Designing a minibinder against a Commensalibacter tRNA-binding protein

Our target was a tRNA-binding protein from Commensalibacter, or possibly one domain of it. Its site was a largely hydrophobic surface of loops and strands, rich in aromatic side chains.

The target sequence: MANPSPSFSFDIRAGTIIDATANSSLGSYLLKVNFGSIIGIRTCVLHTAPHIRAESLLEKHVCAIINFPEYKKNIKTLNTILLCMPDTHGHYVPIQPDHCIPNGGSLFS

The starting binder, 85 residues long: SLLSSLKVNFEGKTIDLSEYGMTEKMLQNKRVVLAMVFDKKDRKKAERLIRRLLRMIASGKASKKEIKRQQEKIGEAILEALANQ

Predicted complex (target, then binder):
């Protein structure tokens, strides 16, 4: 595996959550996010409040770093990092665009 | 023009970051991503590495190769922090 290059930019794209599966043993969701036909569907991990239901996550628009080097998290090999902020309870909340952006739209283009 | 945005004042010296392969877009990109590092120890580590980079440039004694390696350390620290969140 190549290490990340600290001189390259983080490629941040908008996408839509199309699947969310709770991993109760890890206190997280495994998300499938559609970033459009060129980038495709990526798997992301979301650590969030235990009461959040999977259906409340579906179709949400999110932002992620898509050029992350491969890393292991919760026994999965991943290459995409969902951008989140902690809420007042320390649970992660995905950053969302104010308006609909096409899947794969770049935040720094 | 935004050419001055790559010239920064650090400890009384003007540093031109464009001489080291940085663009305004890259700086904005890294600022946004650094804001997403919320663990206090991880954020302080990244900030210390950034200050060291600026000091290395301001001294005029570090080679471009050494400066590039320091840029790599900053990126690695941010990526590791994000992967652990």
């Amino acid at each position: 595996m190549a290490n990340p290059s600290p001189s390259f930019s983080f490629d941040i794209r908008a996408g839509t959550i199309i699947d969310a599966t709770a991993n109760s043993s890890l206190g997280s969701y495994l998300l499938k996010v559609n970033f459009g036909s060129i980038i495709g569907i990526r798997t992301c991990v979301l650590h969030t409040a235990p009461h959040i239901r999977a259906e409340s996550l579906l179709e949400k628009h999110v932002c992620a770093i898509i050029n992350f080097p491969e890393y292991k998290k919760n026994i999965k090999t991943l290459n995409t990092i969902l951008l989140c902020m902690p809420d007042t309870h320390g649970h992660y909340v995905p950053i969302q665009p104010d308006h609909c952006i096409p899947n794969g739209g770049s935040l720094f283009s | 023009s935004l050419l001055s945005s790559l010239k920064v004042n650090f400890e009384g010296k003007t540093i031109d970051l464009s001489e080291y392969g940085m663009t305004e877009k890259m700086l904005q990109n890294k600022r946004v991503v650094l804001a997403m590092v919320f663990d206090k120890k991880d954020r302080k580590k990244a900030e210390r590495l950034i200050r060291r980079l600026l000091r290395m440039i301001a001294s005029g004694k570090a080679s471009k190769k050494e400066i590039k390696r320091q840029q790599e350390k900053i990126g690695e620290a941010i990526l590791e922090a994000l992967a652990n969140q």

None of these binders was made or tested, so every structure and outcome here is a computed prediction.

At the outset, the binder's helix 1 lay against target F10, M85, I95 and F108, the loop after it reached target P86 and Y92, and helix 3 met target F10 and F68. A script chose substitutions in the binder, and each trial was built on and compared with the incumbent, the best design so far.

Trial 1. We began with K25->L, F38->E and A83->M. Binder K25 had rested on target F108, F38 on target P86 and Y92, and A83 on target F68. The thing to note about this trio was that it greatly weakened predicted affinity. No reliable bound arrangement emerged, so no single substitution could be blamed, and the starting design stayed.

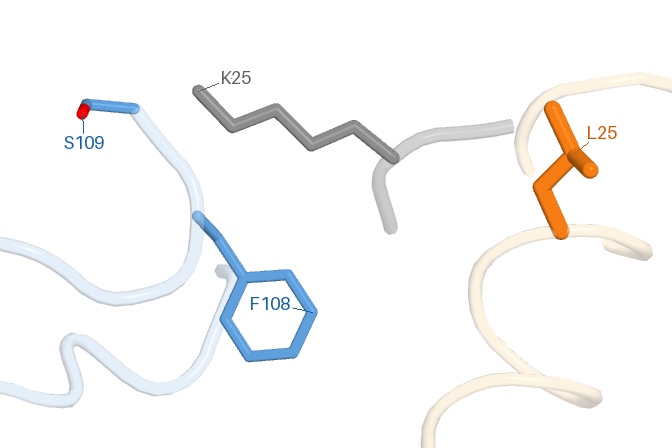
K25->L is laid onto the earlier pose, with the old side chain gray, the new one orange, and target F108 and S109 blue. Only one of the repeated predictions is pictured each time, with dashes for its possible hydrogen bonds; the text follows the consensus of the predictions, so the two can differ.

Trial 2. L82->M changed a helix 3 leucine that only grazed target I65, F68 and I81. Predicted binding after the substitution was sharply reduced, and it was dropped. The variant could not be placed on the target with confidence, and such faint contacts did not explain so large a loss.

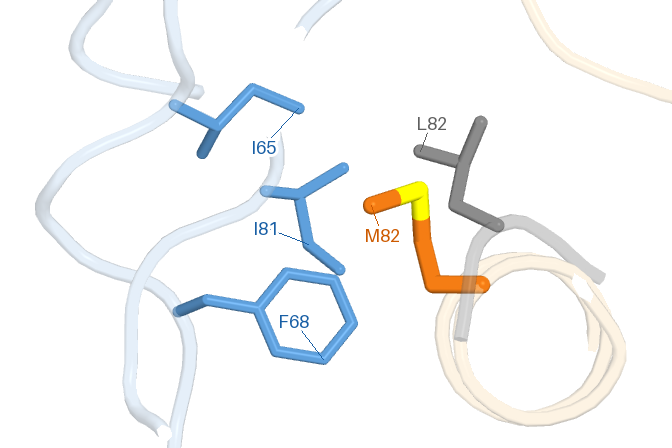
L82->M is overlaid on the earlier pose beside target I65, F68 and I81.

Trial 3. M26->P altered a helix 1 residue that just brushed target S9. When it was applied, computed binding went far down, and the incumbent stood. There was no dependable complex to inspect, but proline lacks the backbone hydrogen that a helix relies on, so it may have distorted helix 1.

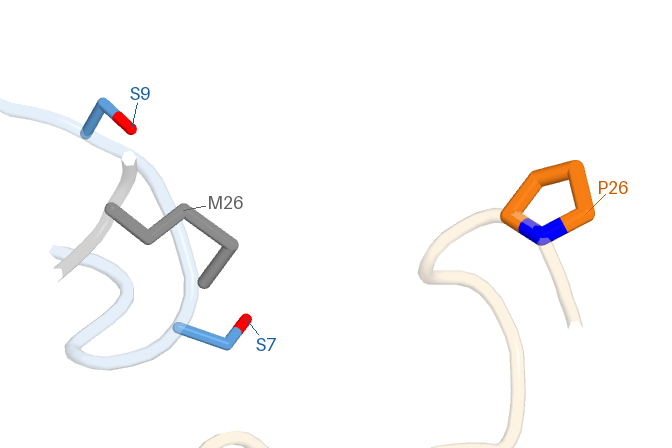
M26->P is superimposed on the earlier pose near target S7 and S9.

Trial 4. Next came N29->I, V33->W and K73->G. In helix 1, N29 and V33 both touched target F10, and N29 hydrogen-bonded to its backbone; binder K73, in helix 3, had no steady partner. All told, this variant was predicted to bind far more weakly and was discarded. It found no convincing pose. Crowding by tryptophan, a lost hydrogen bond or a helix loosened by glycine could each have contributed.

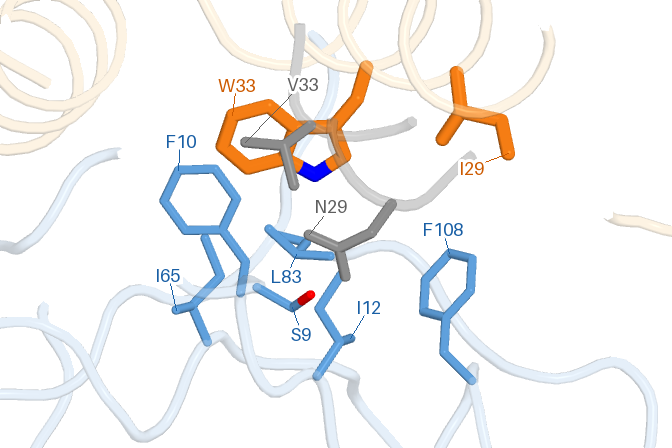
N29->I and V33->W are laid onto the earlier pose among target F10, I12, I65, L83 and F108.

Trial 5. K30->L replaced a helix 1 lysine that skimmed target S7, F8 and F10. Were this change made, the prediction said, binding would probably be improved, so it entered the incumbent. The leucine nestled against target F8 and F10, whose rings likely suited a hydrocarbon neighbor better than a charged one. Elsewhere, binder K25 gained a hydrogen bond to target S106, while binder M26 and L53 reached target S9 and F8, respectively.

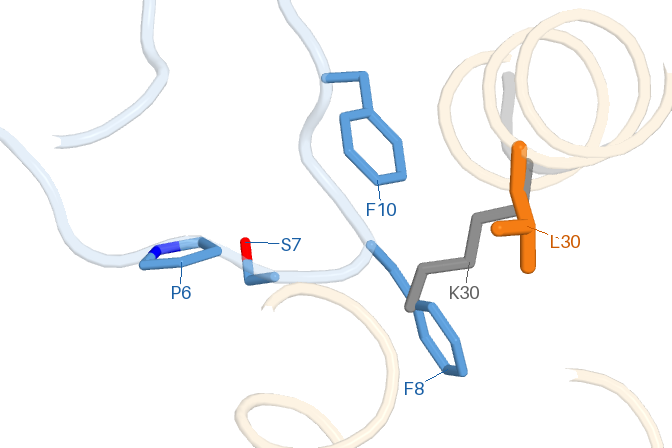
K30->L is shown with target P6, S7, F8 and F10.

Trial 6. N29->E changed the asparagine that touched target F10 and I12 and hydrogen-bonded to the F10 backbone. Note that this improved predicted affinity and was carried forward. The glutamate lay against target F10, I12 and F108, but gave up the hydrogen bond and sat near the like charge of target D11. Binder K25 also lost a bond to the target F108 backbone. Broader packing may have compensated, though the contacts did not clearly explain the gain.

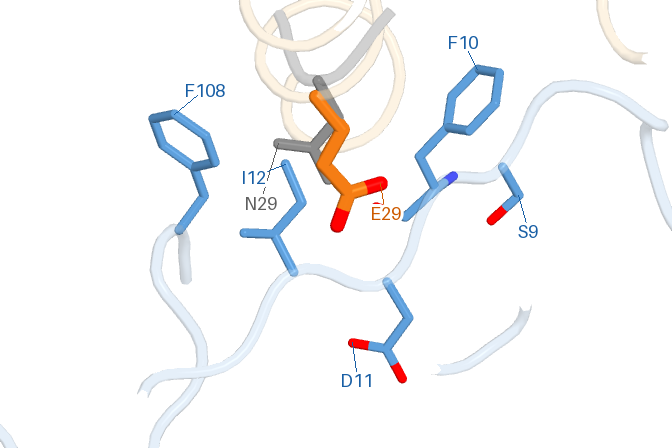
N29->E is shown with target S9, F10, D11, I12 and F108.

Trial 7. M36->A shortened a helix 1 side chain lodged against target L83, M85 and I95. Modelled binding afterward was greatly reduced, so M36 stayed. No trustworthy pose remained. The methionine probably filled a hydrophobic patch that alanine was too short to reach.

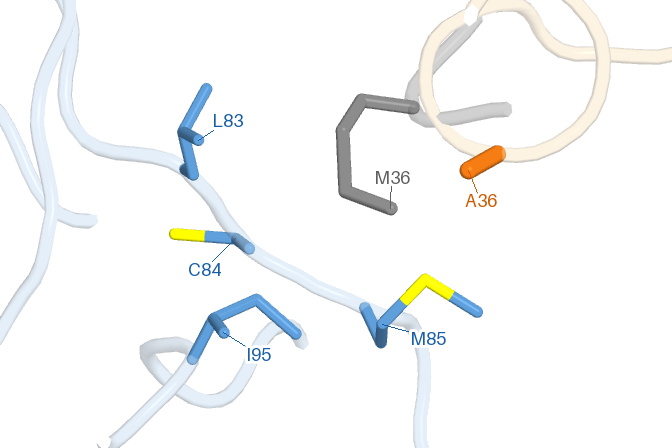
M36->A is overlaid on the earlier pose with target L83, C84, M85 and I95.

Trial 8. L30->V trimmed the leucine, which in this incumbent leaned on target F8. With it applied, predicted binding stayed about flat, and L30 was retained. The valine touched target F8 and F10, and binder L3 and M26 also met F8. Binder E29 bonded to the target F10 backbone and moved clear of target D11, while binder K25 lost its bond to target S106. Either aliphatic side chain seemed to serve here.

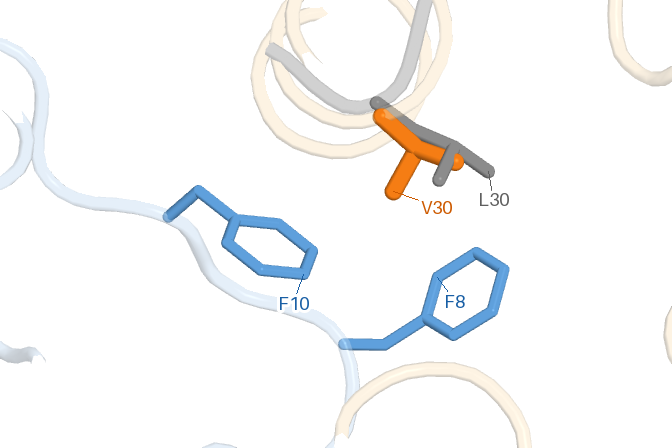
L30->V is shown beside target F8 and F10.

Trial 9. Q28->K, F38->A and L79->R came together. Binder Q28 had touched target F108; F38 had covered target C84, M85, P86 and Y92; and L79, in helix 3, had met target F10, F68 and P69. All told, the variant was predicted to bind more strongly and became the incumbent. K28 still touched target F108, and A38 kept only target Y92. R79 preserved the leucine's contacts, added target S7, and hydrogen-bonded to the backbone of target S7 and S9. Its long stem and polar tip offered a plausible explanation, but this trial could not assign the credit.

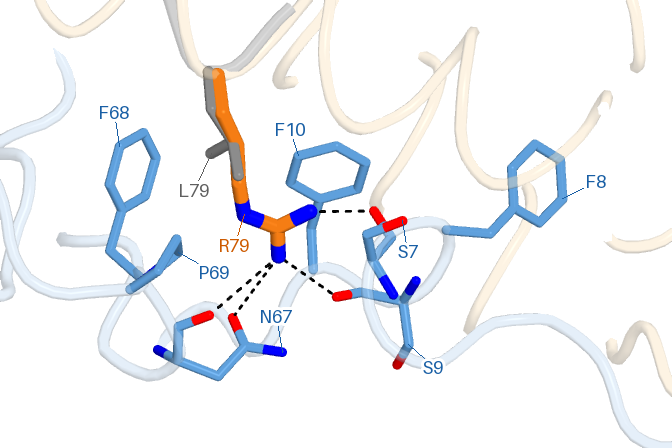
L79->R is shown with target S7, S9, F10, F68 and P69.

Trial 10. Here we had K25->S, E66->D and R79->A. K25 had bonded to target S106 and touched target F108 and S109, E66 in helix 3 had no lasting contact, and R79 held the network just described. Were these made, binding would be expected to suffer severely, so they were dropped. Neither S25 nor D66 engaged the target, A79 kept only target F68, and binder E29 slipped off target F10 and I12. Losing polar anchors on both helices likely outweighed some new packing elsewhere.

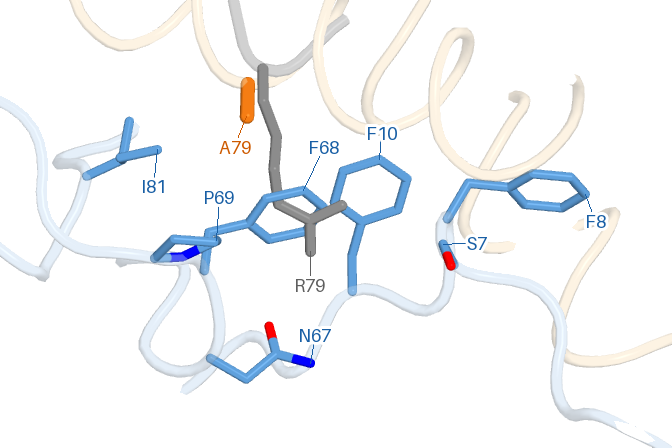
R79->A is shown with target S7, F10, F68, P69 and I81.

Trial 11. S1->D changed the binder's first residue, which had no steady hold on the target. The point to note was weaker predicted affinity, so S1 stayed. The aspartate made no steady contact either, although binder R79 lost its bond to the target S9 backbone. The local contacts offered no explanation.

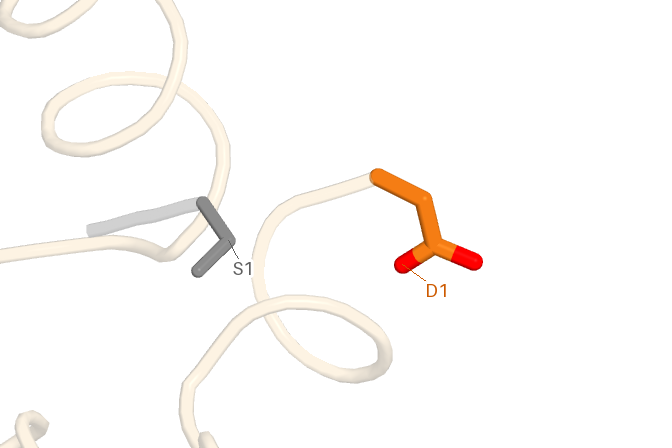
S1->D is shown with the old binder laid onto the new pose and no target residue near enough to draw.

Trial 12. R79->F, A83->L and Q85->W reworked the binder's C-terminal end. R79 had spanned from target S7 to P69, A83 had touched target F68 and Y71, and the backbones of A83 and Q85 had bonded to target K73. Computed binding after these substitutions was reduced, and the incumbent held. F79 met target F68 and P69, L83 met target Y71, and W85 met target H47, K73 and Y92. The hydrogen bonds from these positions were gone, and hydrophobic bulk apparently did not replace them.

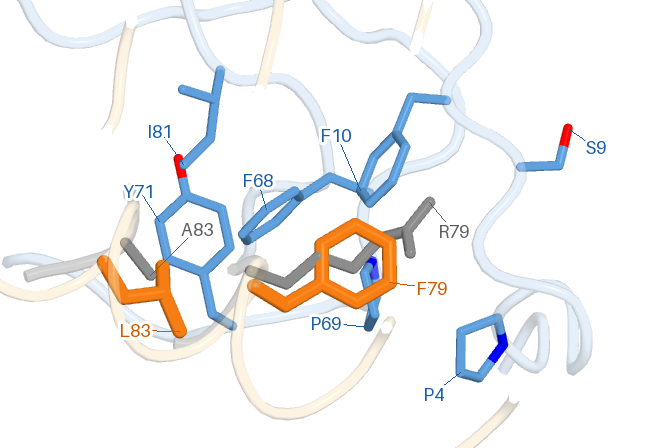
R79->F and A83->L are shown with target S9, F10, F68, P69 and Y71.

Trial 13. Now consider K28->E, V33->A and R79->A. K28 had rested on target F108 and V33 on target F10 and I65, while R79 bonded to target S7 and S9. With all three applied, predicted binding went down, and none was kept. E28 still touched target F108, but A33 lost target I65 and A79 reached only target F68. The shortened side chains were likely contributors, though their effects could not be separated from the charge reversal.

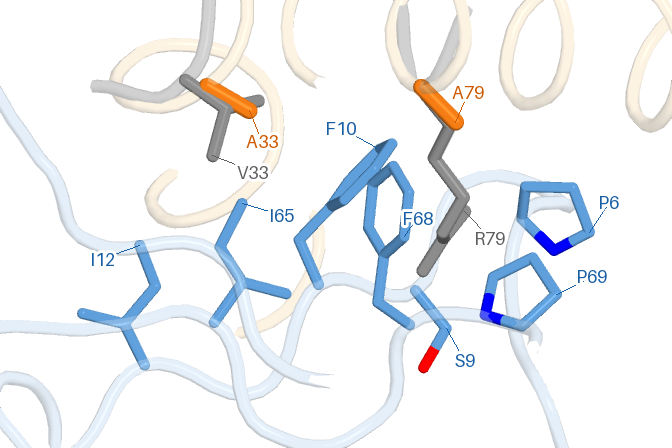
R79->A and V33->A are shown with target S9, F10, I65, F68 and P69.

Trial 14. R79->Y changed only the arginine, with its links to target S7, S9, F10, F68 and P69. All told, this variant bound more weakly in the prediction, so R79 remained. Tyrosine kept just target F68 and P69. Binder L30 also lost target F10, and binder A83 lost target Y71 and K73, though Q85 gained target Y92. This isolated change suggested that a ring could mimic some of arginine's packing but not its bonds to the backbone.

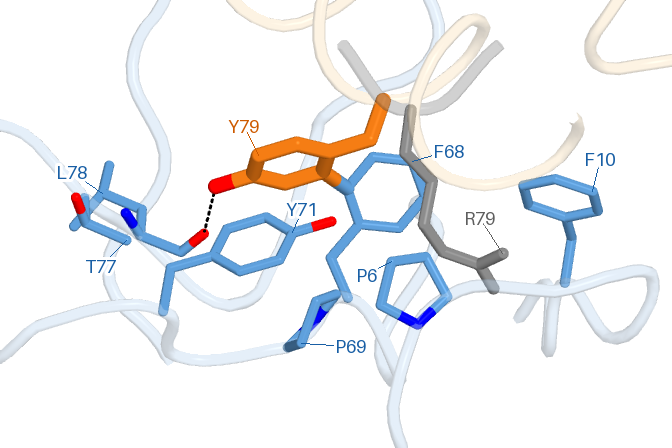
R79->Y is shown with target P6, F10, F68, P69 and Y71.

Trial 15. Y20->S, K25->I and R79->F were combined. Loop residue Y20 had no stable target contact, K25 had engaged target S106, F108 and S109, and R79 had bonded to target S7 and S9. If these were made, the prediction ran, binding would probably be badly compromised, so they were set aside. S20 and I25 made no steady contact, and binder E29 and V32 lost target I12. F79 packed broadly against target F10, I65, F68, P69 and I81, and the binder's tail gained hydrogen bonds, but these apparently could not offset the losses.

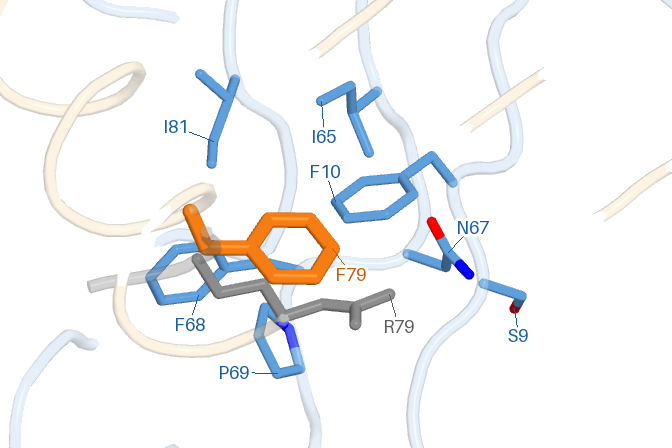
R79->F is shown with target S9, F10, I65, F68, P69 and I81.

Trial 16. Then came V33->F, M36->I and E72->Y. V33 had sat against target F10 and I65, M36 against target L83, M85 and I95, and E72, in helix 3, against target S5. Note that this set weakened predicted affinity greatly and was not kept. No credible complex formed. Larger or differently branched side chains may have spoiled a close fit, but none was tested alone.

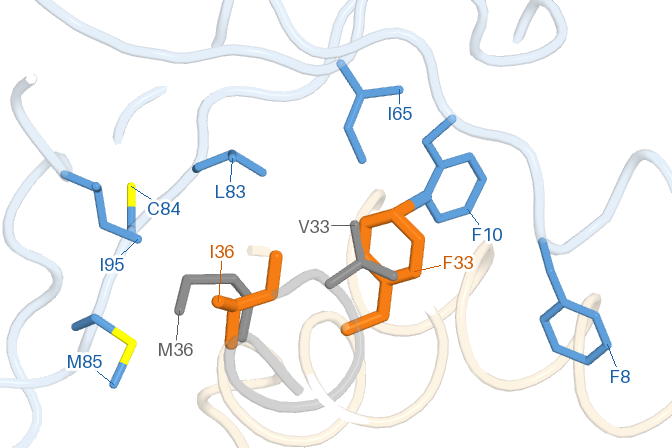
M36->I and V33->F are laid onto the earlier pose among target F10, I65, L83, M85 and I95.

Trial 17. K28->Y replaced the helix 1 lysine lying against target F108. Predicted binding after the substitution was reduced, and K28 stayed. The tyrosine touched target L107 as well as F108, and some packing appeared elsewhere, but binder K25 lost its bond to target S106 and its contact with S109. The ring may have gained ground at its neighbor's expense.

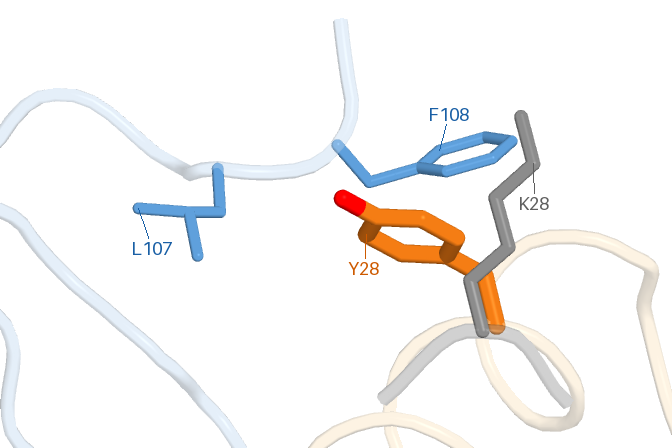
K28->Y is shown beside target L107 and F108.

The best design overall was the incumbent from trial 9, carrying Q28->K, N29->E, K30->L, F38->A and L79->R. It was predicted to bind far better than the starting design, and its interface was modelled with confidence.

Its sequence: SLLSSLKVNFEGKTIDLSEYGMTEKMLKELRVVLAMVADKKDRKKAERLIRRLLRMIASGKASKKEIKRQQEKIGEAIREALANQ

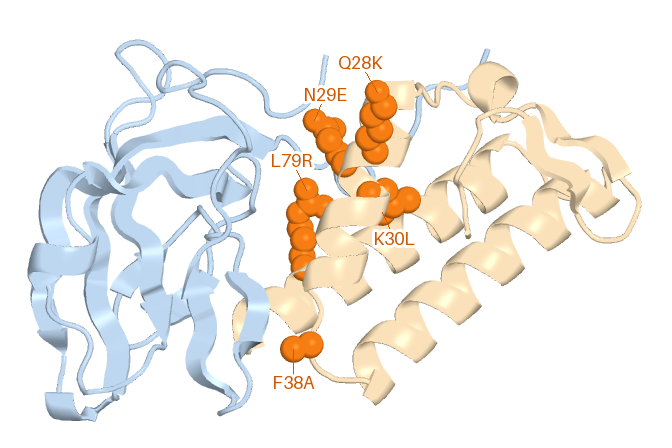
The whole final complex is shown with the target pale blue, the binder pale orange, and side chains that differ from the start as orange spheres.

So what did this target want from a binder? Along helix 1, the predictions favored a fitted hydrophobic face: leucine or valine at 30 against target F8 and F10, and the long methionine at 36 against target L83, M85 and I95. Valines at 32 and 33 completed that face, though neither was changed alone. Glutamate was preferred to asparagine at 29, despite nearby target D11.

Around that face, the predictions favored long side chains able both to pack and to hydrogen-bond. The clearest case was arginine at 79, lying on target F10, F68 and P69 while bonding to the backbone of target S7 and S9. Lysine at 25 appeared to play a similar part at target S106 and F108, although it was only replaced alongside other residues. A large ring at 38 was not required.

What the predictions counselled against was proline within helix 1, shortening M36, and aromatic rings at 28 or 79. They also disfavored L82->M and S1->D, so a position with little or no target contact was not necessarily free to change.